Substitutions in a minibinder against a Bacteroidota OmpA family protein

The target is an OmpA family protein from Bacteroidota, or possibly one domain of it.

Target sequence: MAKRIFESGSAAILPASVPELKKALLTLKNNVNMGMEIRGHTDDVGTEKYNLALSEARAKAVYDYLVSGGIEPSRLSYTGMGETQPIADNNTPEGRKQNRRTEFKVIAN

Starting binder sequence: QSPPPGMGPYDPAIARYLLNQFKRSRSPKERRELVAAVEDIARRALAYYRASGSEESRRAFEKHRAVARELRALI

Folding the sequences together gives this model.
Amino acid sequence: MAKRIFESGSAAILPASVPELKKALLTLKNNVNMGMEIRGHTDDVGTEKYNLALSEARAKAVYDYLVSGGIEPSRLSYTGMGETQPIADNNTPEGRKQNRRTEFKVIAN
Amino acid sequence: QSPPPGMGPYDPAIARYLLNQFKRSRSPKERRELVAAVEDIARRALAYYRASGSEESRRAFEKHRAVARELRALI
Repeated sequence: MAKRIFESGSAAILPASVPELKKALLTLKNNVNMGMEIRGHTDDVGTEKYNLALSEARAKAVYDYLVSGGIEPSRLSYTGMGETQPIADNNTPEGRKQNRRTEFKVIAN
Repeated sequence: QSPPPGMGPYDPAIARYLLNQFKRSRSPKERRELVAAVEDIARRALAYYRASGSEESRRAFEKHRAVARELRALI
């Protein structure tokens, strides 16, 4: 069962997601030259503008968490993708849950 | 009665962000889209409050309403 970092319609980090974010933090600390882009995604519920803003706010929340954990801001970036990059069927609740995700992309080692 | 799937209390900070983008935009098309987005999340926040009845959801809806009122004052 995949864990969600955010509740539906919110950019607030769920307390149950903190252990997973701590693993990302440790990975960055253990790889001091690693850079990372944080990409936020939504399902297709809501307007495109709302979903773009929500996804960017979610990516920023993860970014802020990592910076507060000691990662230099220059090693990180964040981007909201809104609903433009679905990985599953938005017509089913299960697909929408999969699309509500945060991706971490390594951009330097 | 449970709110529809995918519906939540919606963070008022997102509505505030959209209002700020509206203030910066010089595109009539983009401005219309931002108005629609702020109105949409206010409607969703209201629907969630009506379904949940919680004090948290009421406060969230009232903050969305305040943002929508600020937006209307700009047009």

All structures and binding effects described here are computed, not measured.

Mutant 1. Arg44Gln replaces a charged residue in binder helix 2. Arg44 has no assignable partner, because the starting design has no reliable placement on the target. Under Arg44Gln, the interface is predicted to become weaker. The mutant is also unplaced, so contacts offer no explanation, and the starting design remains the current lead.

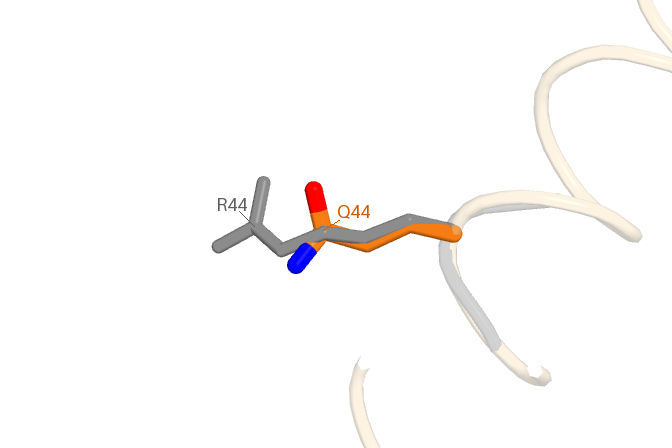
Arg44Gln, with the old binder overlaid on the new pose and no target residue near enough to draw; close-ups show the old side chain in gray, the new one in orange and target residues in blue. Dashes in these pictures mark polar contacts in a single prediction; the text goes by what most predictions agree on, which may be fewer bonds.

Mutant 2. Arg44Leu puts a hydrophobic side chain at the same position, again with no known contact to replace. It weakens predicted binding and is dropped. The binding mode is still unresolved, leaving it unclear why neither a neutral polar residue nor a nonpolar one can stand in for arginine.

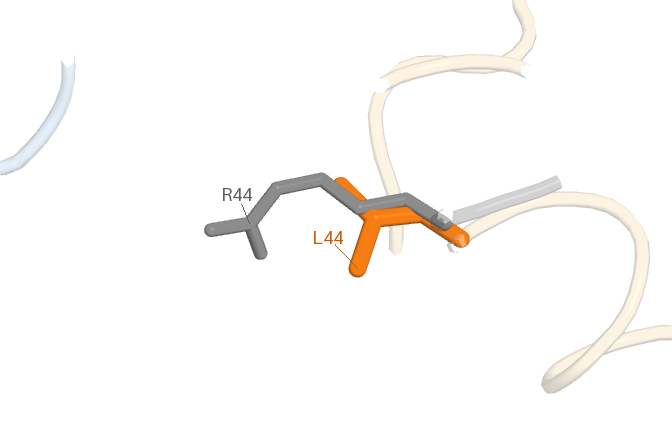
Arg44Leu, with the old binder overlaid on the new pose and no target residue within drawing range.

Mutant 3. Ile41Ala trims a branched side chain in helix 2, whose contacts are likewise undefined. It is likely an improvement in predicted binding and becomes the current lead. The binder now adopts a credible pose, with Ala41 against target Tyr50. A methyl group may leave room for this aromatic ring where isoleucine would crowd it.

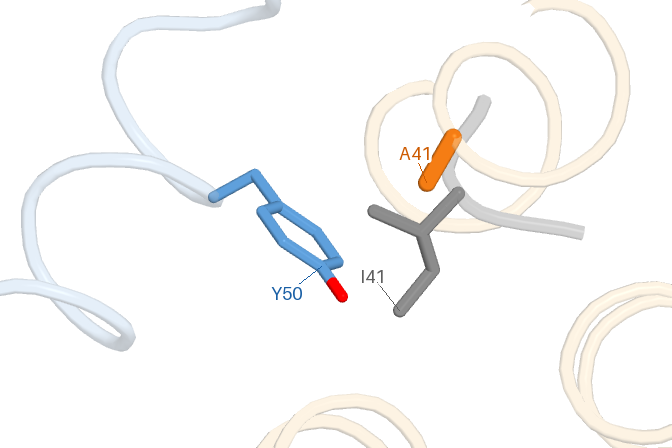
Ile41Ala beside target Tyr50.

Mutant 4. Leu34Met alters a helix 2 residue that rests against target Lys49. As a variant of the current lead, it is predicted to be a much weaker binder and is set aside. No dependable pose remains. Flexible methionine may give the hydrocarbon part of the lysine a less firm surface than leucine does.

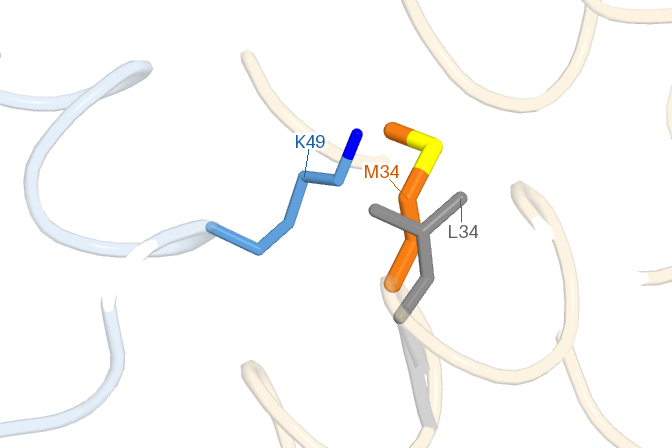
Leu34Met beside target Lys49.

Mutant 5. Glu33Gln removes the charge from a helix 2 residue that only grazes target Lys49. The modeled complex suggests that binding is essentially unchanged, and the substitution is not kept. Gln33 is just as marginal a contact, while binder Tyr10 gains packing against target Gly9. The charge at position 33 seems to contribute little at this stage.

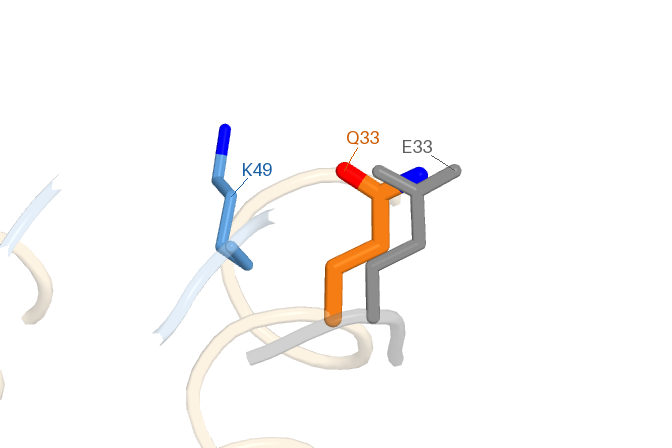
Glu33Gln near target Lys49.

Mutant 6. Ile14Leu swaps isomers in binder helix 1, where Ile14 lies against Tyr50, Ala53 and Leu54 of a target helix. The substitution severely compromises predicted affinity and is discarded. The model can no longer place the binder with confidence. Since size and hydrophobicity are preserved, this nonpolar patch probably selects for the shape of isoleucine, which branches closer to the backbone.

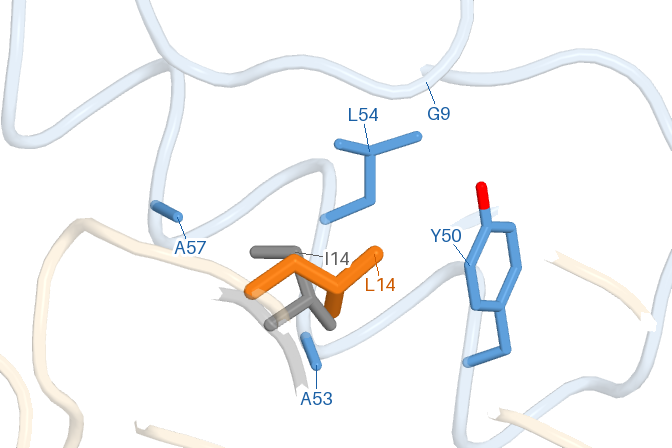
Ile14Leu among target Gly9, Tyr50, Ala53, Leu54 and Ala57.

Mutant 7. Tyr17Phe removes the hydroxyl from a helix 1 residue that contacts target Ala53 and hydrogen-bonds to target Glu56. Under this substitution, the interface is expected to become weaker, so Tyr17 stays. The mutant's pose is uncertain. Phenylalanine retains the ring but cannot donate the hydrogen bond, a plausible cause of the loss.

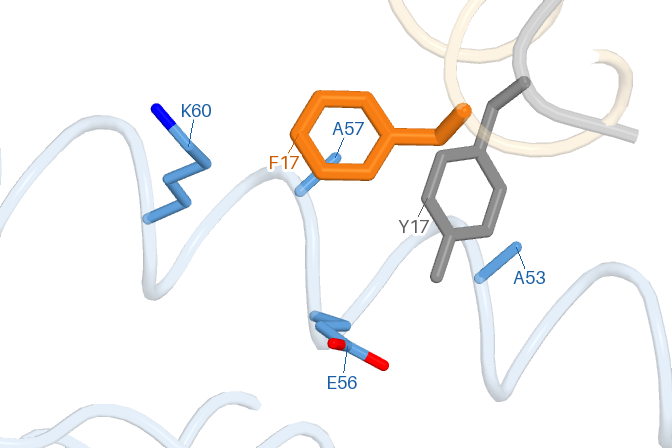
Tyr17Phe with target Ala53, Glu56, Ala57 and Lys60.

Mutant 8. Asp40Gly removes a helix 2 side chain that sits against Thr47 in a target loop. It weakens computed binding and is not carried forward. No well-defined complex emerges. Glycine has no side chain to offer Thr47 and also tends to destabilize helices, and either effect could be responsible.

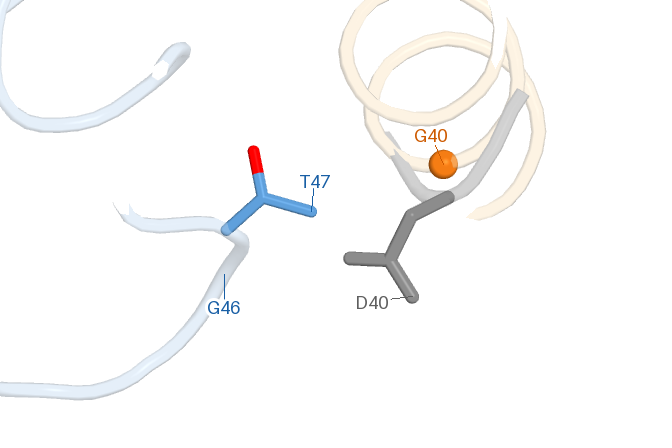
Asp40Gly beside target Gly46 and Thr47.

Mutant 9. Met7Gln changes a residue in the binder's N-terminal loop that makes only glancing contact with target Ser8. It is likely an improvement in predicted affinity and joins Ile41Ala in the current lead. Gln7 lies against target Arg100, and its amide may suit these polar loops better than a thioether does. The gain comes despite the loss of hydrogen bonds from binder Asp11 to the target Ala11 backbone and from binder Tyr17 to target Glu56. The latter is therefore dispensable, at least in this background.

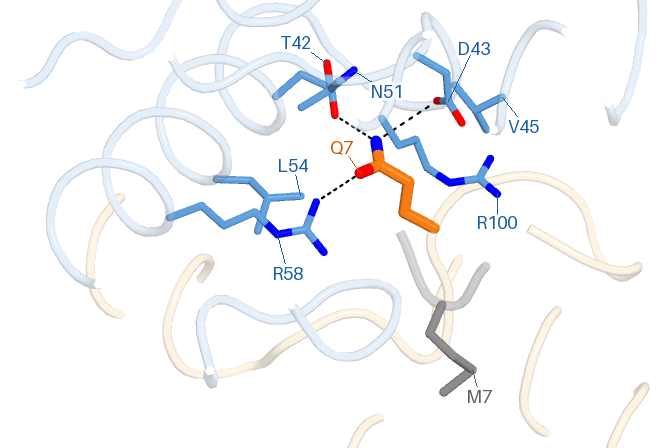
Met7Gln with target Thr42, Asp43, Val45, Asn51, Leu54, Arg58 and Arg100.

Mutant 10. Arg44Thr revisits position 44, where the arginine now lies along target Val45 and Gly46. Relative to the current lead, this mutant is predicted to be a far weaker binder and is dropped. Its position on the target is unresolved. Arginine's reach and charge may both matter, since the shorter, uncharged glutamine and leucine also fare worse.

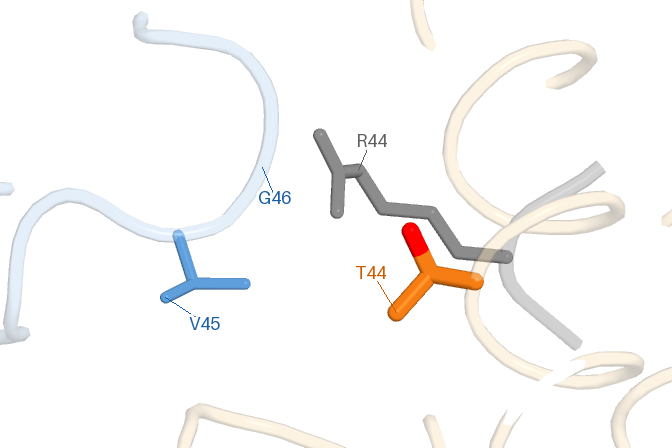
Arg44Thr beside target Val45 and Gly46.

Mutant 11. Tyr10Pro and Leu34Phe are introduced together. Tyr10, in the binder loop, contacts target Tyr50, and Leu34 contacts target Lys49. The modeled complex suggests that the pair tightens binding, and both enter the current lead. Pro10 and Phe34 keep the same partners, while binder Gln7 gains hydrogen bonds from its backbone to target Ser8 and from its side chain to the target Asp43 backbone. Proline may stiffen the loop, and phenylalanine may give the lysine a firmer surface than leucine or methionine, but their contributions cannot be separated.

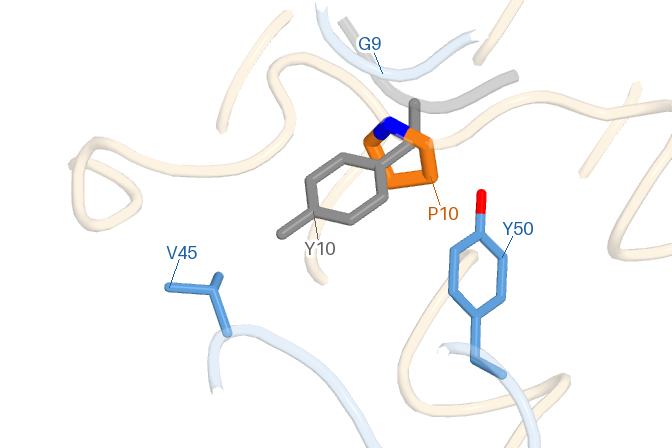
The Tyr10Pro substitution with target Gly9, Val45 and Tyr50.

Mutant 12. Gln7Met restores the original loop residue. In the current lead, the Gln7 backbone hydrogen-bonds to target Ser8 and the Gly9 backbone. Its side chain bonds to target Asp43 and the backbones of Asp43 and Val45, and touches Leu54 and Arg100. The reversion compromises predicted affinity, so Gln7 stays. Met7 merely rests on Val45, supporting the inference that this site favors a hydrogen-bonding side chain.

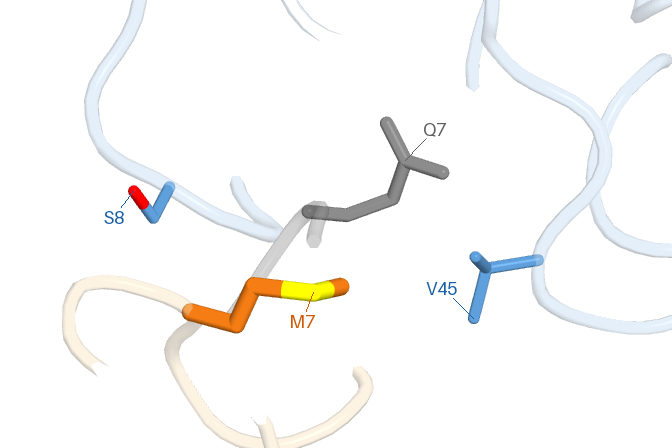
Gln7Met with target Ser8 and Val45, the old binder overlaid on the new pose.

Mutant 13. Ala42Asn changes a helix 2 residue with no persistent target contact. Under Ala42Asn, the interface is predicted to become stronger, and this mutant becomes the current lead. Asn42 has no stable partner either, and binder Gln7 loses its hydrogen bond to the target Asp43 backbone and its contact with target Leu54. The contacts do not explain the gain.

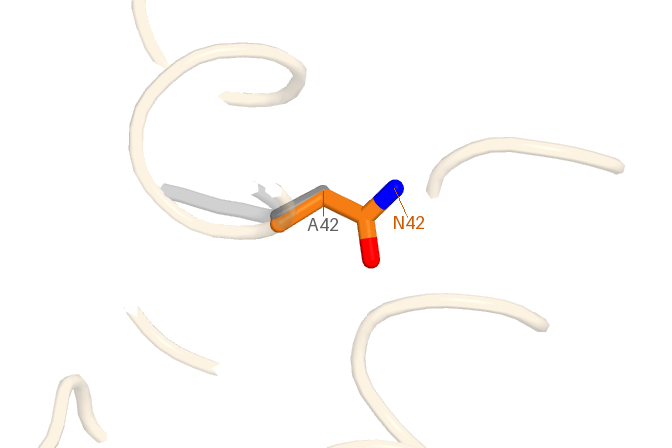
Ala42Asn, with no target residue close enough to draw.

Mutant 14. Ile14Trp introduces a large aromatic side chain where isoleucine meets target Tyr50, Ala53 and Leu54. It greatly weakens predicted binding and is discarded. The binder no longer settles into a reliable pose. The indole is probably too bulky, which, together with the leucine result, points to a site closely matched to isoleucine.

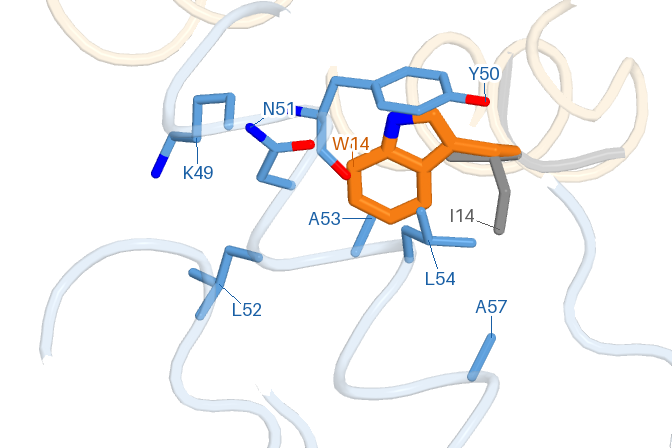
Ile14Trp overlaid on the earlier design's pose, with target Lys49, Tyr50, Asn51, Leu52, Ala53, Leu54 and Ala57.

Mutant 15. Glu33Ile and Arg44His are combined in helix 2. Glu33 by now packs against target Lys49 and forms a salt bridge with it, while Arg44 contacts target Gly46. The pair is likely a major setback for predicted binding, and neither is kept. The binder takes a different pose, with Ile33 on target Leu52 and Ala53 and His44 lacking any consistent partner. Losing the salt bridge may contribute, but every single replacement tried at Arg44 is also unfavorable, so the cause cannot be assigned.

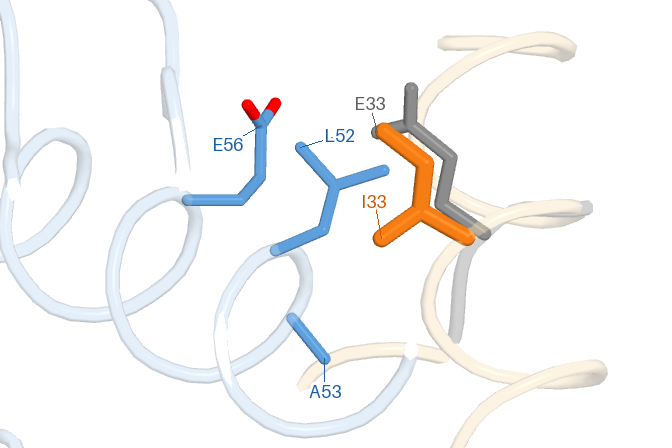
The Glu33Ile substitution with target Leu52, Ala53 and Glu56, the old binder overlaid on the new pose.

Mutant 16. Gln7Tyr replaces the loop residue that now contacts target Asp43 and Arg100 and hydrogen-bonds through its backbone to target Ser8 and Gly9. As a variant of the current lead, it is predicted to be about equally effective, and Gln7 is retained. Tyr7 gives up those backbone bonds but hydrogen-bonds to Asp43 and Arg100 and lies against Asp43 and Val45. Binder Pro4 also reaches target Val45. These gains appear to offset the losses, consistent with a preference for hydrogen-bonding side chains here.

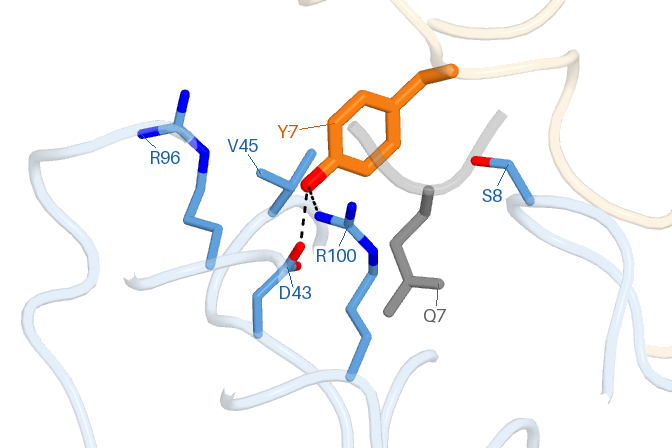
Gln7Tyr with target Ser8, Asp43, Val45, Arg96 and Arg100, the old binder overlaid on the new pose.

Mutant 17. Asp40Glu adds a methylene to the side chain that rests on target Thr47. The modeled complex suggests that this loosens binding markedly, and Asp40 stays. Glu40 hydrogen-bonds to the side chain and backbone of Thr47 and touches Gly46 and Tyr50, but the pose shifts. Binder Ile14 gains target Ala57, and binder Leu18 gains target Lys49 and Ala53. Meanwhile, the binder loop loses the Gln7 backbone bond to target Ser8, along with the Pro10 packing and Asp11 backbone bond to target Tyr50. The longer side chain seems to win local contacts at the loop's expense; with glycine also worse, aspartate's size appears well suited.

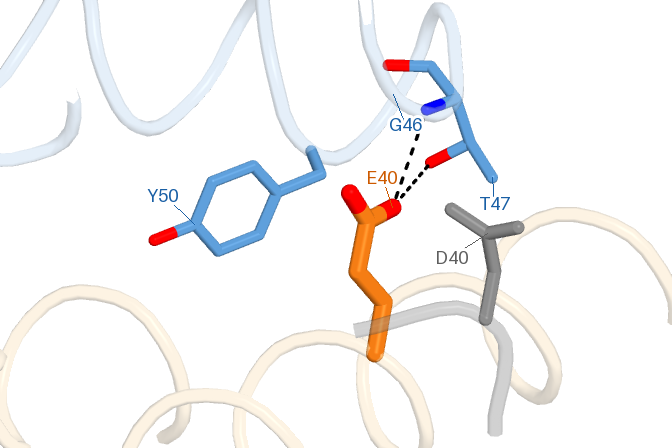
Asp40Glu with target Gly46, Thr47 and Tyr50.

Mutant 18. Ala37His enlarges a helix 2 residue that lightly brushes target Thr47, Lys49 and Tyr50. The substitution sharply compromises predicted affinity and is not kept. No trustworthy pose is obtained. The light contacts of alanine probably reflect a narrow gap that cannot hold an imidazole ring.

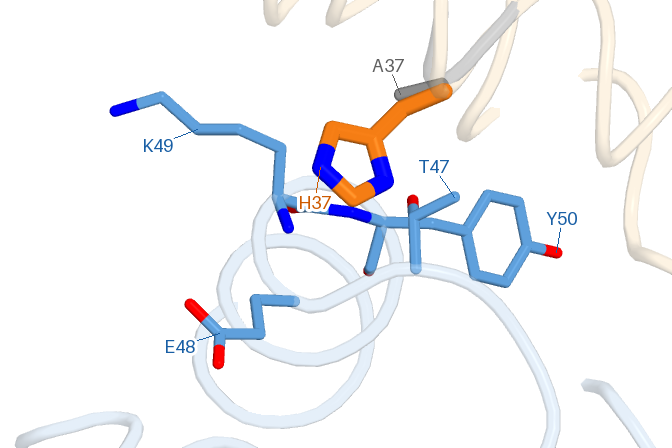
Ala37His overlaid on the earlier design's pose, with target Thr47, Glu48, Lys49 and Tyr50.

The best design overall is mutant 13, carrying Met7Gln, Tyr10Pro, Leu34Phe, Ile41Ala and Ala42Asn. It is predicted to bind far better than the starting design, and its interface is modeled with confidence.

Final binder sequence: QSPPPGQGPPDPAIARYLLNQFKRSRSPKERREFVAAVEDANRRALAYYRASGSEESRRAFEKHRAVARELRALI

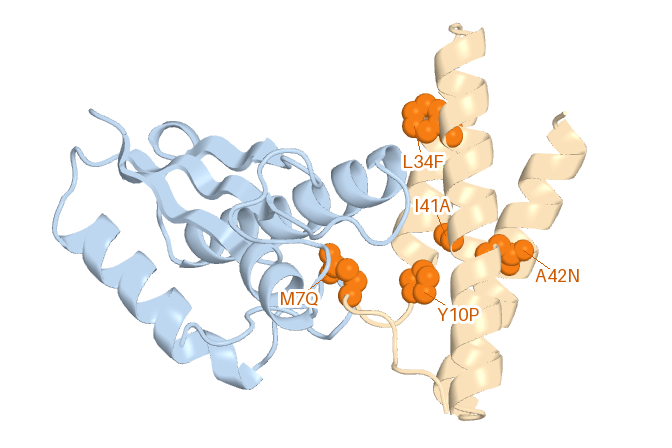
The final complex, with the target in pale blue, the binder in pale orange and side chains that differ from the start as orange spheres.

The predictions favor a binder that encloses target Tyr50 with nonpolar side chains, here Pro10, Ile14, Leu18 and Ala41, and hydrogen-bonds to it through the Asp11 backbone. Position 14 also covers target Ala53 and Leu54 and favors isoleucine over both leucine and tryptophan. Binder Tyr17 adds packing on Ala53 and fares better than phenylalanine. Target Lys49 is met by binder Phe34 and by salt bridges from Glu30 and Glu33, although the value of those charges in the final design is not isolated.

Along the target loops, the predictions favor aspartate at binder position 40 against Thr47, arginine at 44 against Gly46, and a hydrogen-bonding residue, glutamine or tyrosine, at 7 near Asp43 and Arg100. Asparagine at 42 is favored for reasons the contacts do not reveal. The models argue against bulk at 37 and 41, methionine at 7 or 34, shorter uncharged residues at 44, and either removing or lengthening the side chain at 40. New hydrogen bonds are not expected to help if they come at the cost of the binder loop's hold on the target.